# Substitutions in a minibinder against a Roseibium surface protein

## The starting design and its interface

The target was an RT0821/Lpp0805 family surface protein from Roseibium, or possibly one domain of it, and the starting design was an 88-residue helical minibinder. All structures and outcomes described here came from prediction rather than experiment.

Target sequence: MQVGTDDLKTPTILTGSIPSAADEAYTDLSVEDRQSIAKNFDTLDKDLASGAGLDDLKLPWLNGISGNSGTISEINSTAFTQTGCLGFKTTANTISGIKLYSGTACRDITQKFAVTALTVSDA

Starting binder sequence: SSAAFDRAAARLRELLEEDGETRESRILRRAIRNFAANNGDSNSSKSKRSYYLFLRTLIEEFDIDVDVDEFDEDEAERAIRLLAELIQ

Structure prediction before any mutation:
């Protein structure tokens, strides 16, 4: 199969993929980093029931294995009752530097949150 | 409440002051600096809940033997601010 060199650079992803802000985010933040992010939402049961103060809440996260860390902000729970999902932003301080990410975290059948979408936010 | 706070703060301080630079002390310093940068507003943090949640995260990630439910948000804010000053 031909290499995808249409205009200029071949992405590091081999077959058929188009590099994206989501691809960059999943490269920057491992599954374990995303788990560290998601478990902070598991502490919000009372806040989600009341709805108070979520948009002002800042949730730090740390992956003690990788050393990556960040701060979750701008938590959006407006669709939570209907979808089980929260919108959020987070910074991350990784070997790649400091970046801002936008994401979605959804509660699964075990009542635990998982990050289901993540993209690098352009500031 | 006060005793659990003192133990948590003391254990985190010990991690920061261990002989040599351990992997744990480097990770802890980086996490505190990142948190302080996002919450170090001169107007003081309005969200003491964020300081409490950060202290809980540190207790869990560093396996500190305290009950996270025994201290309040004011104690957590004080602990984190003191640790942040220590590592400046």
């Amino acid at each position: 199969m031909q290499v995808g060199t249409d205009d200029l650079k071949t992405p590091t992803i081999l077959t058929g993929s188009i590099p994206s802000a989501a691809d960059e985010a999943y490269t920057d933040l491992s599954v374990e980093d995303r788990q560290s992010i998601a478990k902070n939402f598991d502490t919000l049961d009372k806040d989600l029931a009341s709805g108070a103060g979520l948009d002002d809440l800042k949730l730090p996260w740390l992956n003690g294995i990788s050393g990556n860390s960040g701060t979750i902000s701008e938590i959006n729970s407006t669709a939570f009752t209907q979808t089980g999902c929260l919108g959020f932003k987070t910074t991350a301080n990784t070997i790649s530097g400091i970046k801002l990410y936008s994401g979605t975290a959804c509660r699964d059948i075990t009542q635990k949150f998982a990050v289901t979408a993540l993209t690098v936010s352009d500031a | 409440s006060s005793a659990a706070f003192d133990r948590a703060a003391a254990r985190l301080r010990e991690l920061l002051e261990e002989d040599g630079e351990t992997r744990e002390s480097r990770i802890l310093r980086r996490a505190i600096r990142n948190f302080a940068a996002n919450n170090g507003d001169s107007n003081s943090s309005k969200s003491k809940r964020s300081y409490y949640l950060f202290l809980r995260t540190l207790i869990e990630e560093f396996d500190i033997d305290v009950d996270v439910d025994e201290f309040d948000e004011d104690e957590a804010e004080r602990a984190i601010r003191l640790l942040a000053e220590l590592i400046q």

Binder helices 2 and 3 lay against the target's strands and adjoining loops. In the middle, binder F35 and F54 rested on target P60, and binder A31, T57 and E61 on target L62. Along helix 2, R23, R30 and N38 hydrogen-bonded to the target's I65 backbone, N93 backbone and T71, respectively. On helix 3, R49 and E61 formed salt bridges with target D47 and K39, and S50 bonded to the target's K58 backbone.

Each step made substitutions in the binder and was compared with the template, the best design up to that point.

## Contacts around target K39 and G64–G67

Step 1 combined R23W, F54T and E61I, giving what was likely a poorer binder than the template. No reliable complex was modelled. Tryptophan replaced the arginine that bonded to the target's I65 backbone, threonine offered less surface to target P60, and isoleucine could not pair with target K39. Any of these could have contributed.

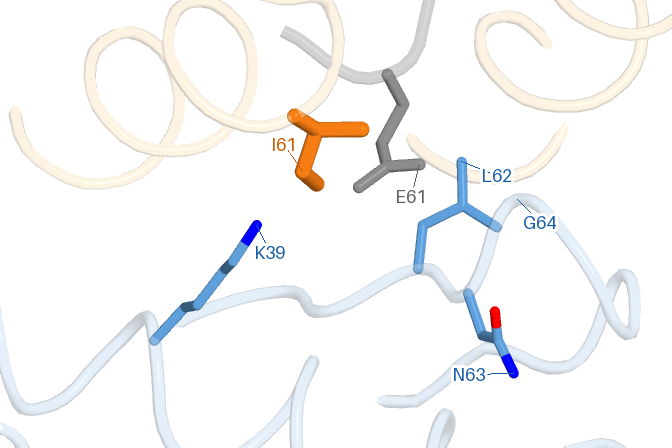
E61I near target K39, L62, N63 and G64, with the old side chain gray, the new one orange and target residues blue. In every panel, a dashed line is a polar contact in that particular model; the discussion ignores those that don't recur across predictions.

In step 2, with the binder acquiring F35I, T57L and E61R, the complex was predicted to be less stable. The variant had no dependable placement. Binder F35 and T57 had covered target P60 and L62, and arginine at 61 would set a positive charge beside target K39. Repulsion was plausible, but could not be separated from the altered packing.

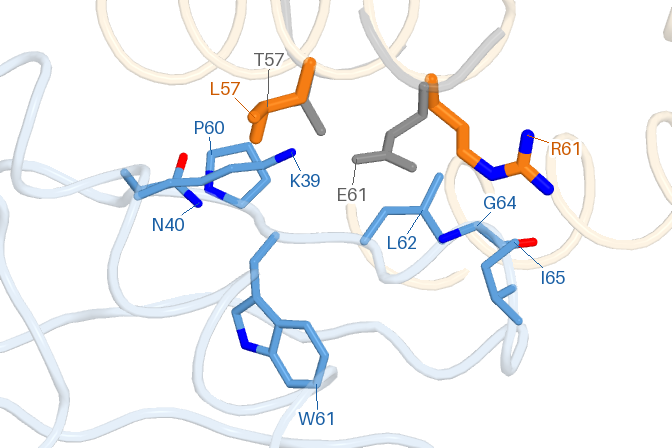
E61R and T57L, laid onto the earlier pose, near target K39, P60, L62 and G64.

E60K, in step 3, appeared detrimental to predicted binding. Binder E60, on helix 3, had only grazed target K39, yet the lysine variant could not be docked with confidence. Opposite charges attract even without close contact, so the reversal may have turned a mild attraction into repulsion.

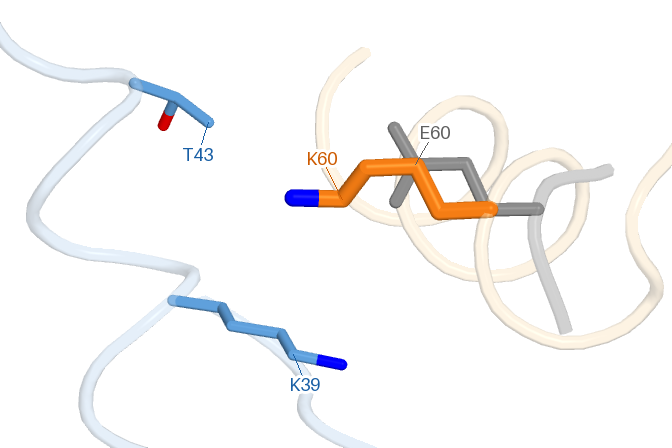
E60K near target K39 and T43.

Step 4 introduced I27A, and the result was likely a weaker binder than the template. Binder I27 had reached from helix 2 to target G67, and with alanine the binding mode became uncertain. Glycine leaves the backbone exposed, and alanine was probably too short to cover it.

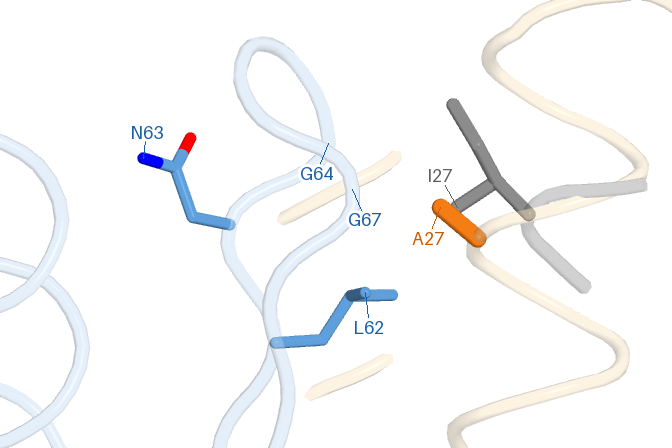
I27A near target L62, N63, G64 and G67.

## Target T71, target P60 and the binder's periphery

With N38Q in step 5, the complex was expected to be more stable. Near the end of binder helix 2, asparagine had hydrogen-bonded to and packed against target T71. Glutamine kept those interactions and made the same kinds with target T91. Its extra methylene presumably let the amide reach both threonines. This variant became the template.

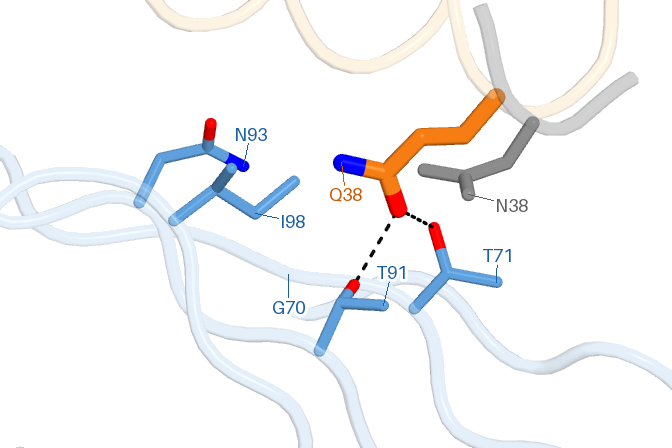
N38Q near target T71, T91 and N93.

In step 6, F54Y, E60I and E61K together appeared strongly detrimental to predicted binding. No credible complex emerged. A hydroxyl was added to the ring lying on target P60, and both glutamates near target K39 were removed, one becoming a like-charged lysine. The electrostatics looked unfavorable, although no single substitution could be blamed.

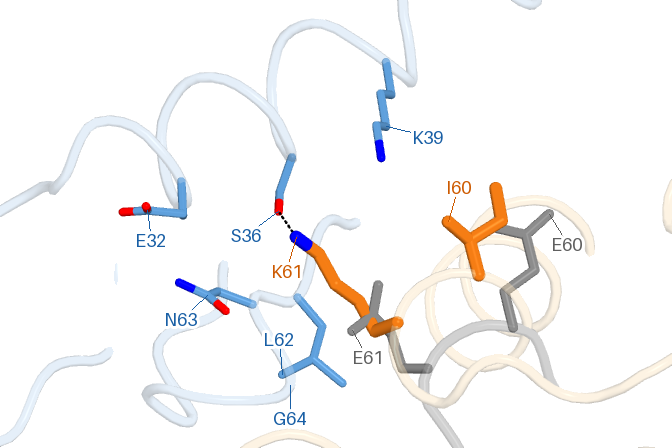
E61K and E60I near target S36, K39, L62 and G64.

Step 7 made L53Y, likely a far poorer binder than the template. Binder L53 had packed from helix 3 against target P60, whereas the tyrosine variant found no well-defined position. A longer, rigid side chain with a polar tip may have fitted badly where leucine had sat.

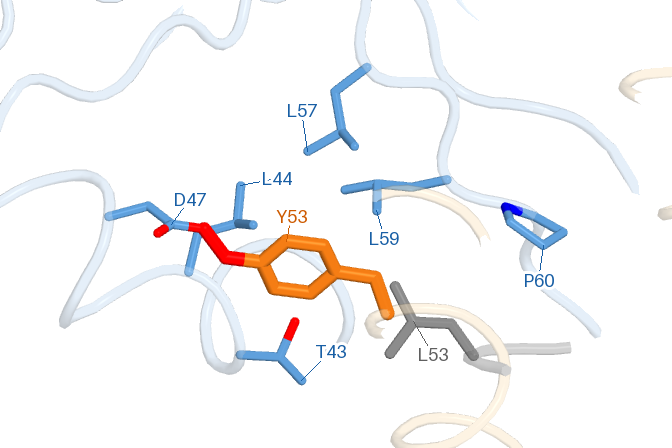
L53Y near target D47, L57, L59 and P60.

When the binder acquired T22S, G40P and I87V in step 8, the modelled complex was more stable. Positions 22 and 40 lay in loops and 87 in helix 4, and none touched the target consistently before or after. Contacts therefore did not explain the gain. Proline may have stiffened its loop, but its effect was not isolated. All three were carried forward.

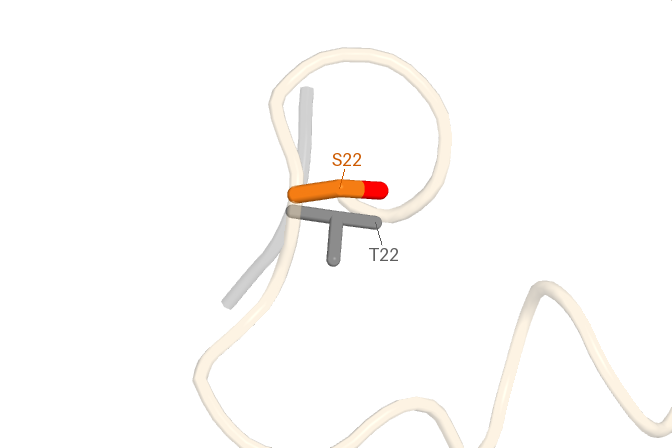
T22S, with no target residue close enough to be drawn.

R30S, in step 9, appeared highly unfavorable for predicted binding. Binder R30 had hydrogen-bonded to the target's N93 backbone, while serine made no lasting contact. Arginine's long reach from helix 2 was probably what allowed this polar link to form.

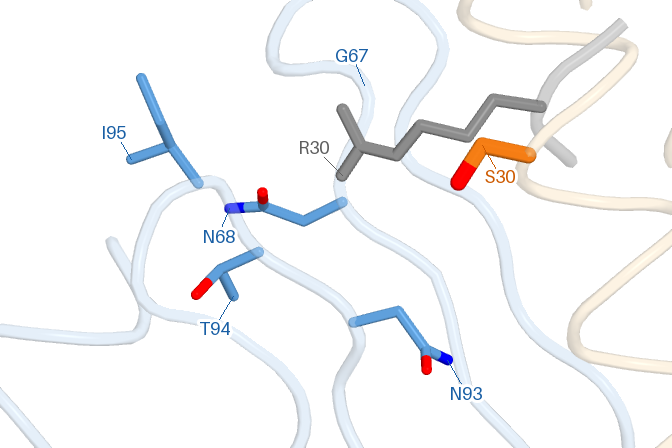
R30S near target G67, N68 and N93.

Step 10 introduced F35M, which likely bound much less well than the template. Binder F35 had lain against target P60, and with methionine the complex could not be modelled convincingly. Aromatic faces stack well on proline rings, and a flexible chain, though also hydrophobic, was apparently a poor replacement.

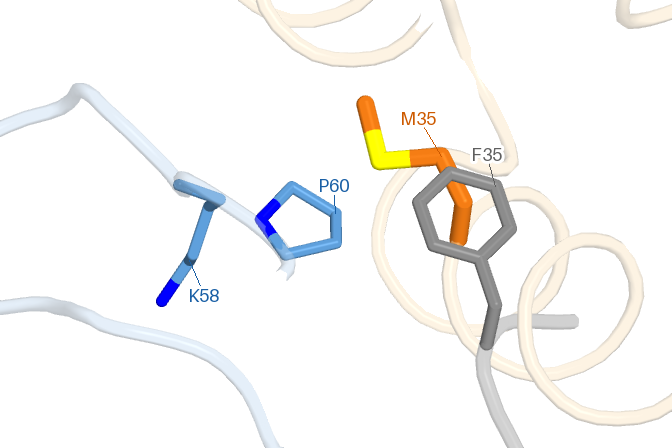
F35M near target K58 and P60.

## Binder helix 2 opposite target N93

With N34F in step 11, the complex was predicted to be far more stable. Binder N34 had packed only against target N93. Phenylalanine retained that contact and spread across target S69, G70, T91, A92 and I98. The small residues in this patch probably left room for a flat ring, with I98 supplying a hydrophobic partner. The substitution was adopted into the template.

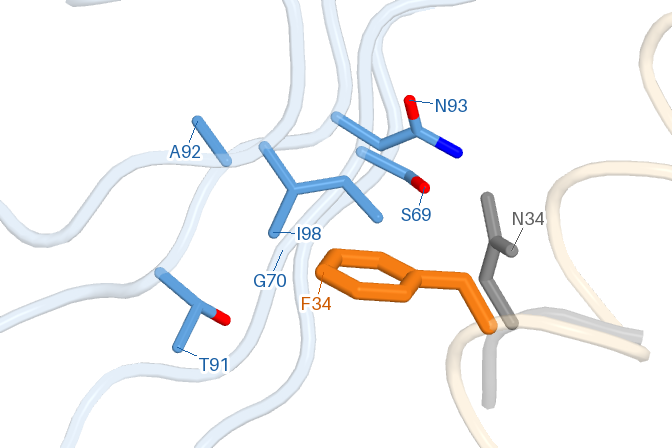
N34F near target S69, G70, T91, A92, N93 and I98.

F34W, in step 12, appeared severely detrimental to predicted binding. Phenylalanine's broad contact with the same target patch gave way to an uncertain placement of the whole binder. Taken with step 11, this suggested a site that suited a single ring but not the larger indole.

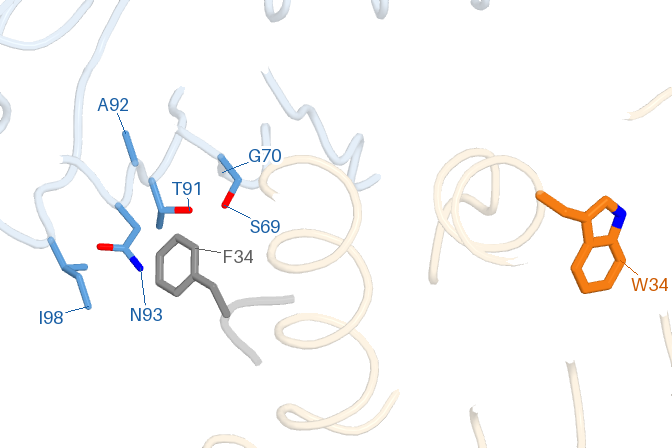
F34W, laid onto the earlier pose, near target S69, G70, T91, A92, N93 and I98.

## Target P60 and the binder's supporting helices

Step 13 made F54A, likely a much poorer binder than the template. Alanine still touched target P60, but contacts shifted elsewhere. Binder F34 lost target A92 and binder Q38 stopped packing on target T91. New contacts joined binder F35, Q38 and K46 to target W61, T71 and D56, the last a salt bridge. These evidently did not compensate, suggesting that the ring at 54 both covered the proline and helped seat helix 2.

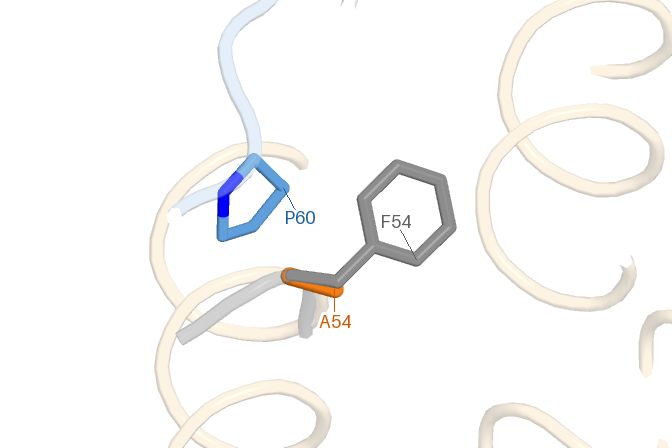
F54A beside target P60.

In step 14, L53Y was made in the template that now carried F34, and the complex was again expected to be far less stable. Leucine's contact with target P60 was exchanged for an unresolved binding mode, as in step 7. The improvements elsewhere had apparently not made tyrosine tolerable here.

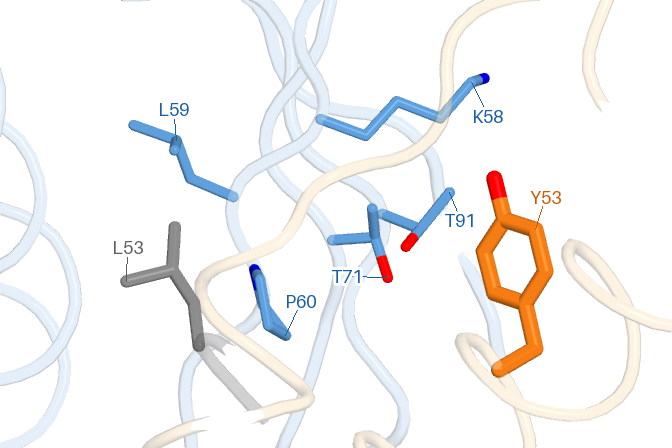
L53Y, laid onto the earlier pose, near target K58, L59 and P60.

A84G, in step 15, appeared markedly harmful to predicted binding. Binder A84, in helix 4, had no persistent contact with the target, yet the glycine variant could not be reliably positioned. Interface contacts offered no explanation. Glycine tends to destabilize helices and may have loosened the fold behind the binding face.

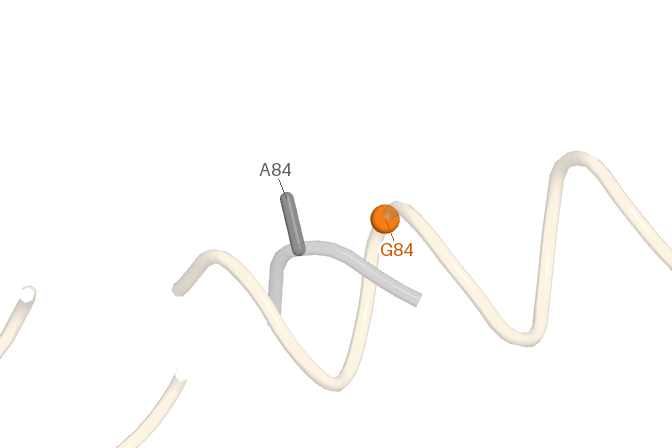
A84G, laid onto the earlier pose, with no target residue close enough to be drawn.

Step 16 combined F5A, L53Y and F54A, likely yielding a far weaker binder than the template. The binder shifted, and neither position 53 nor 54 stayed on target P60. Binder R30 lost a hydrogen bond to the target's G67 backbone, and binder F34 lost target S69 and T91. Position 5, in helix 1, lay outside the interface throughout. L53Y and F54A had each fared badly alone, so the part played by F5A remained unknown.

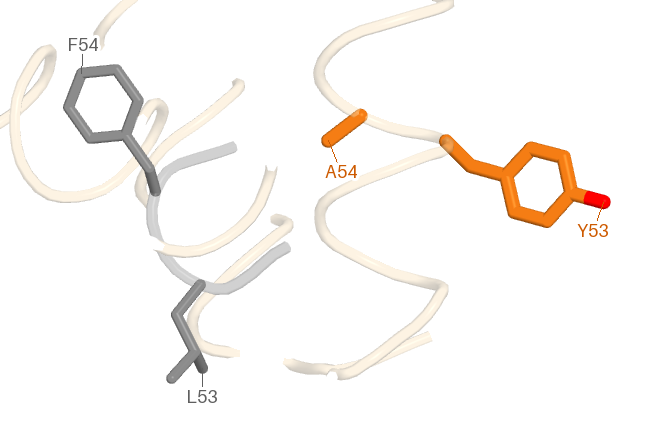
L53Y and F54A, with the old binder laid onto the new pose and no target residue close enough to be drawn.

## The resulting interface and what the target favors

The best design overall was that of step 11, carrying T22S, N34F, N38Q, G40P and I87V. It had a confidently modelled interface and was predicted to bind far better than the starting design.

Final binder sequence: SSAAFDRAAARLRELLEEDGESRESRILRRAIRFFAAQNPDSNSSKSKRSYYLFLRTLIEEFDIDVDVDEFDEDEAERAIRLLAELVQ

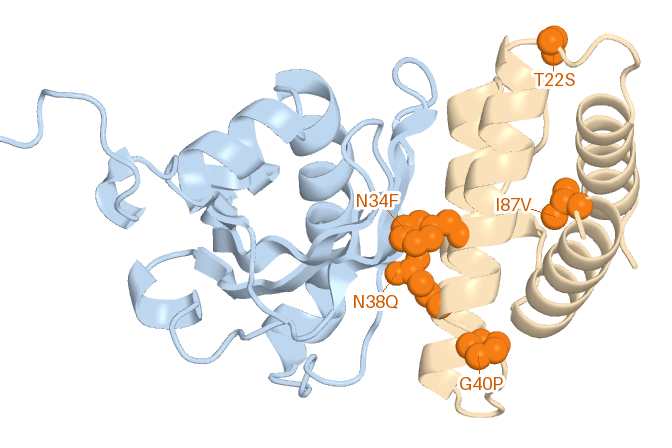
The final complex, with the target pale blue, the binder pale orange and side chains that differ from the start as orange spheres.

The predictions favored close hydrophobic packing at two sites. Target P60 was best served by phenylalanines at binder positions 35 and 54 and leucine at 53. The target patch formed by S69, G70, T91–N93 and I98 favored phenylalanine at 34, which gave the one large gain. Between these sites, binder A31, T57 and F62 covered target L62, and I27 covered target G64 and G67.

Around this core, the predictions favored polar side chains with enough reach: glutamine at 38 for target T71 and T91, and arginine at 30 for the target backbone, at G67 in the final model. They also supported keeping negative charge near target K39, with E60 tested alone and E61 only in combination. The links from binder R23, R49 and S50 to target I65, D47 and K58 persisted, but were not tested individually.

The predictions argued against shrinking binder positions 27, 30 or 54, placing methionine at 35, or oversizing 34 or 53 with tryptophan or tyrosine, respectively. They also disfavored positive charge facing target K39 and glycine at binder position 84, even though it lay away from the interface.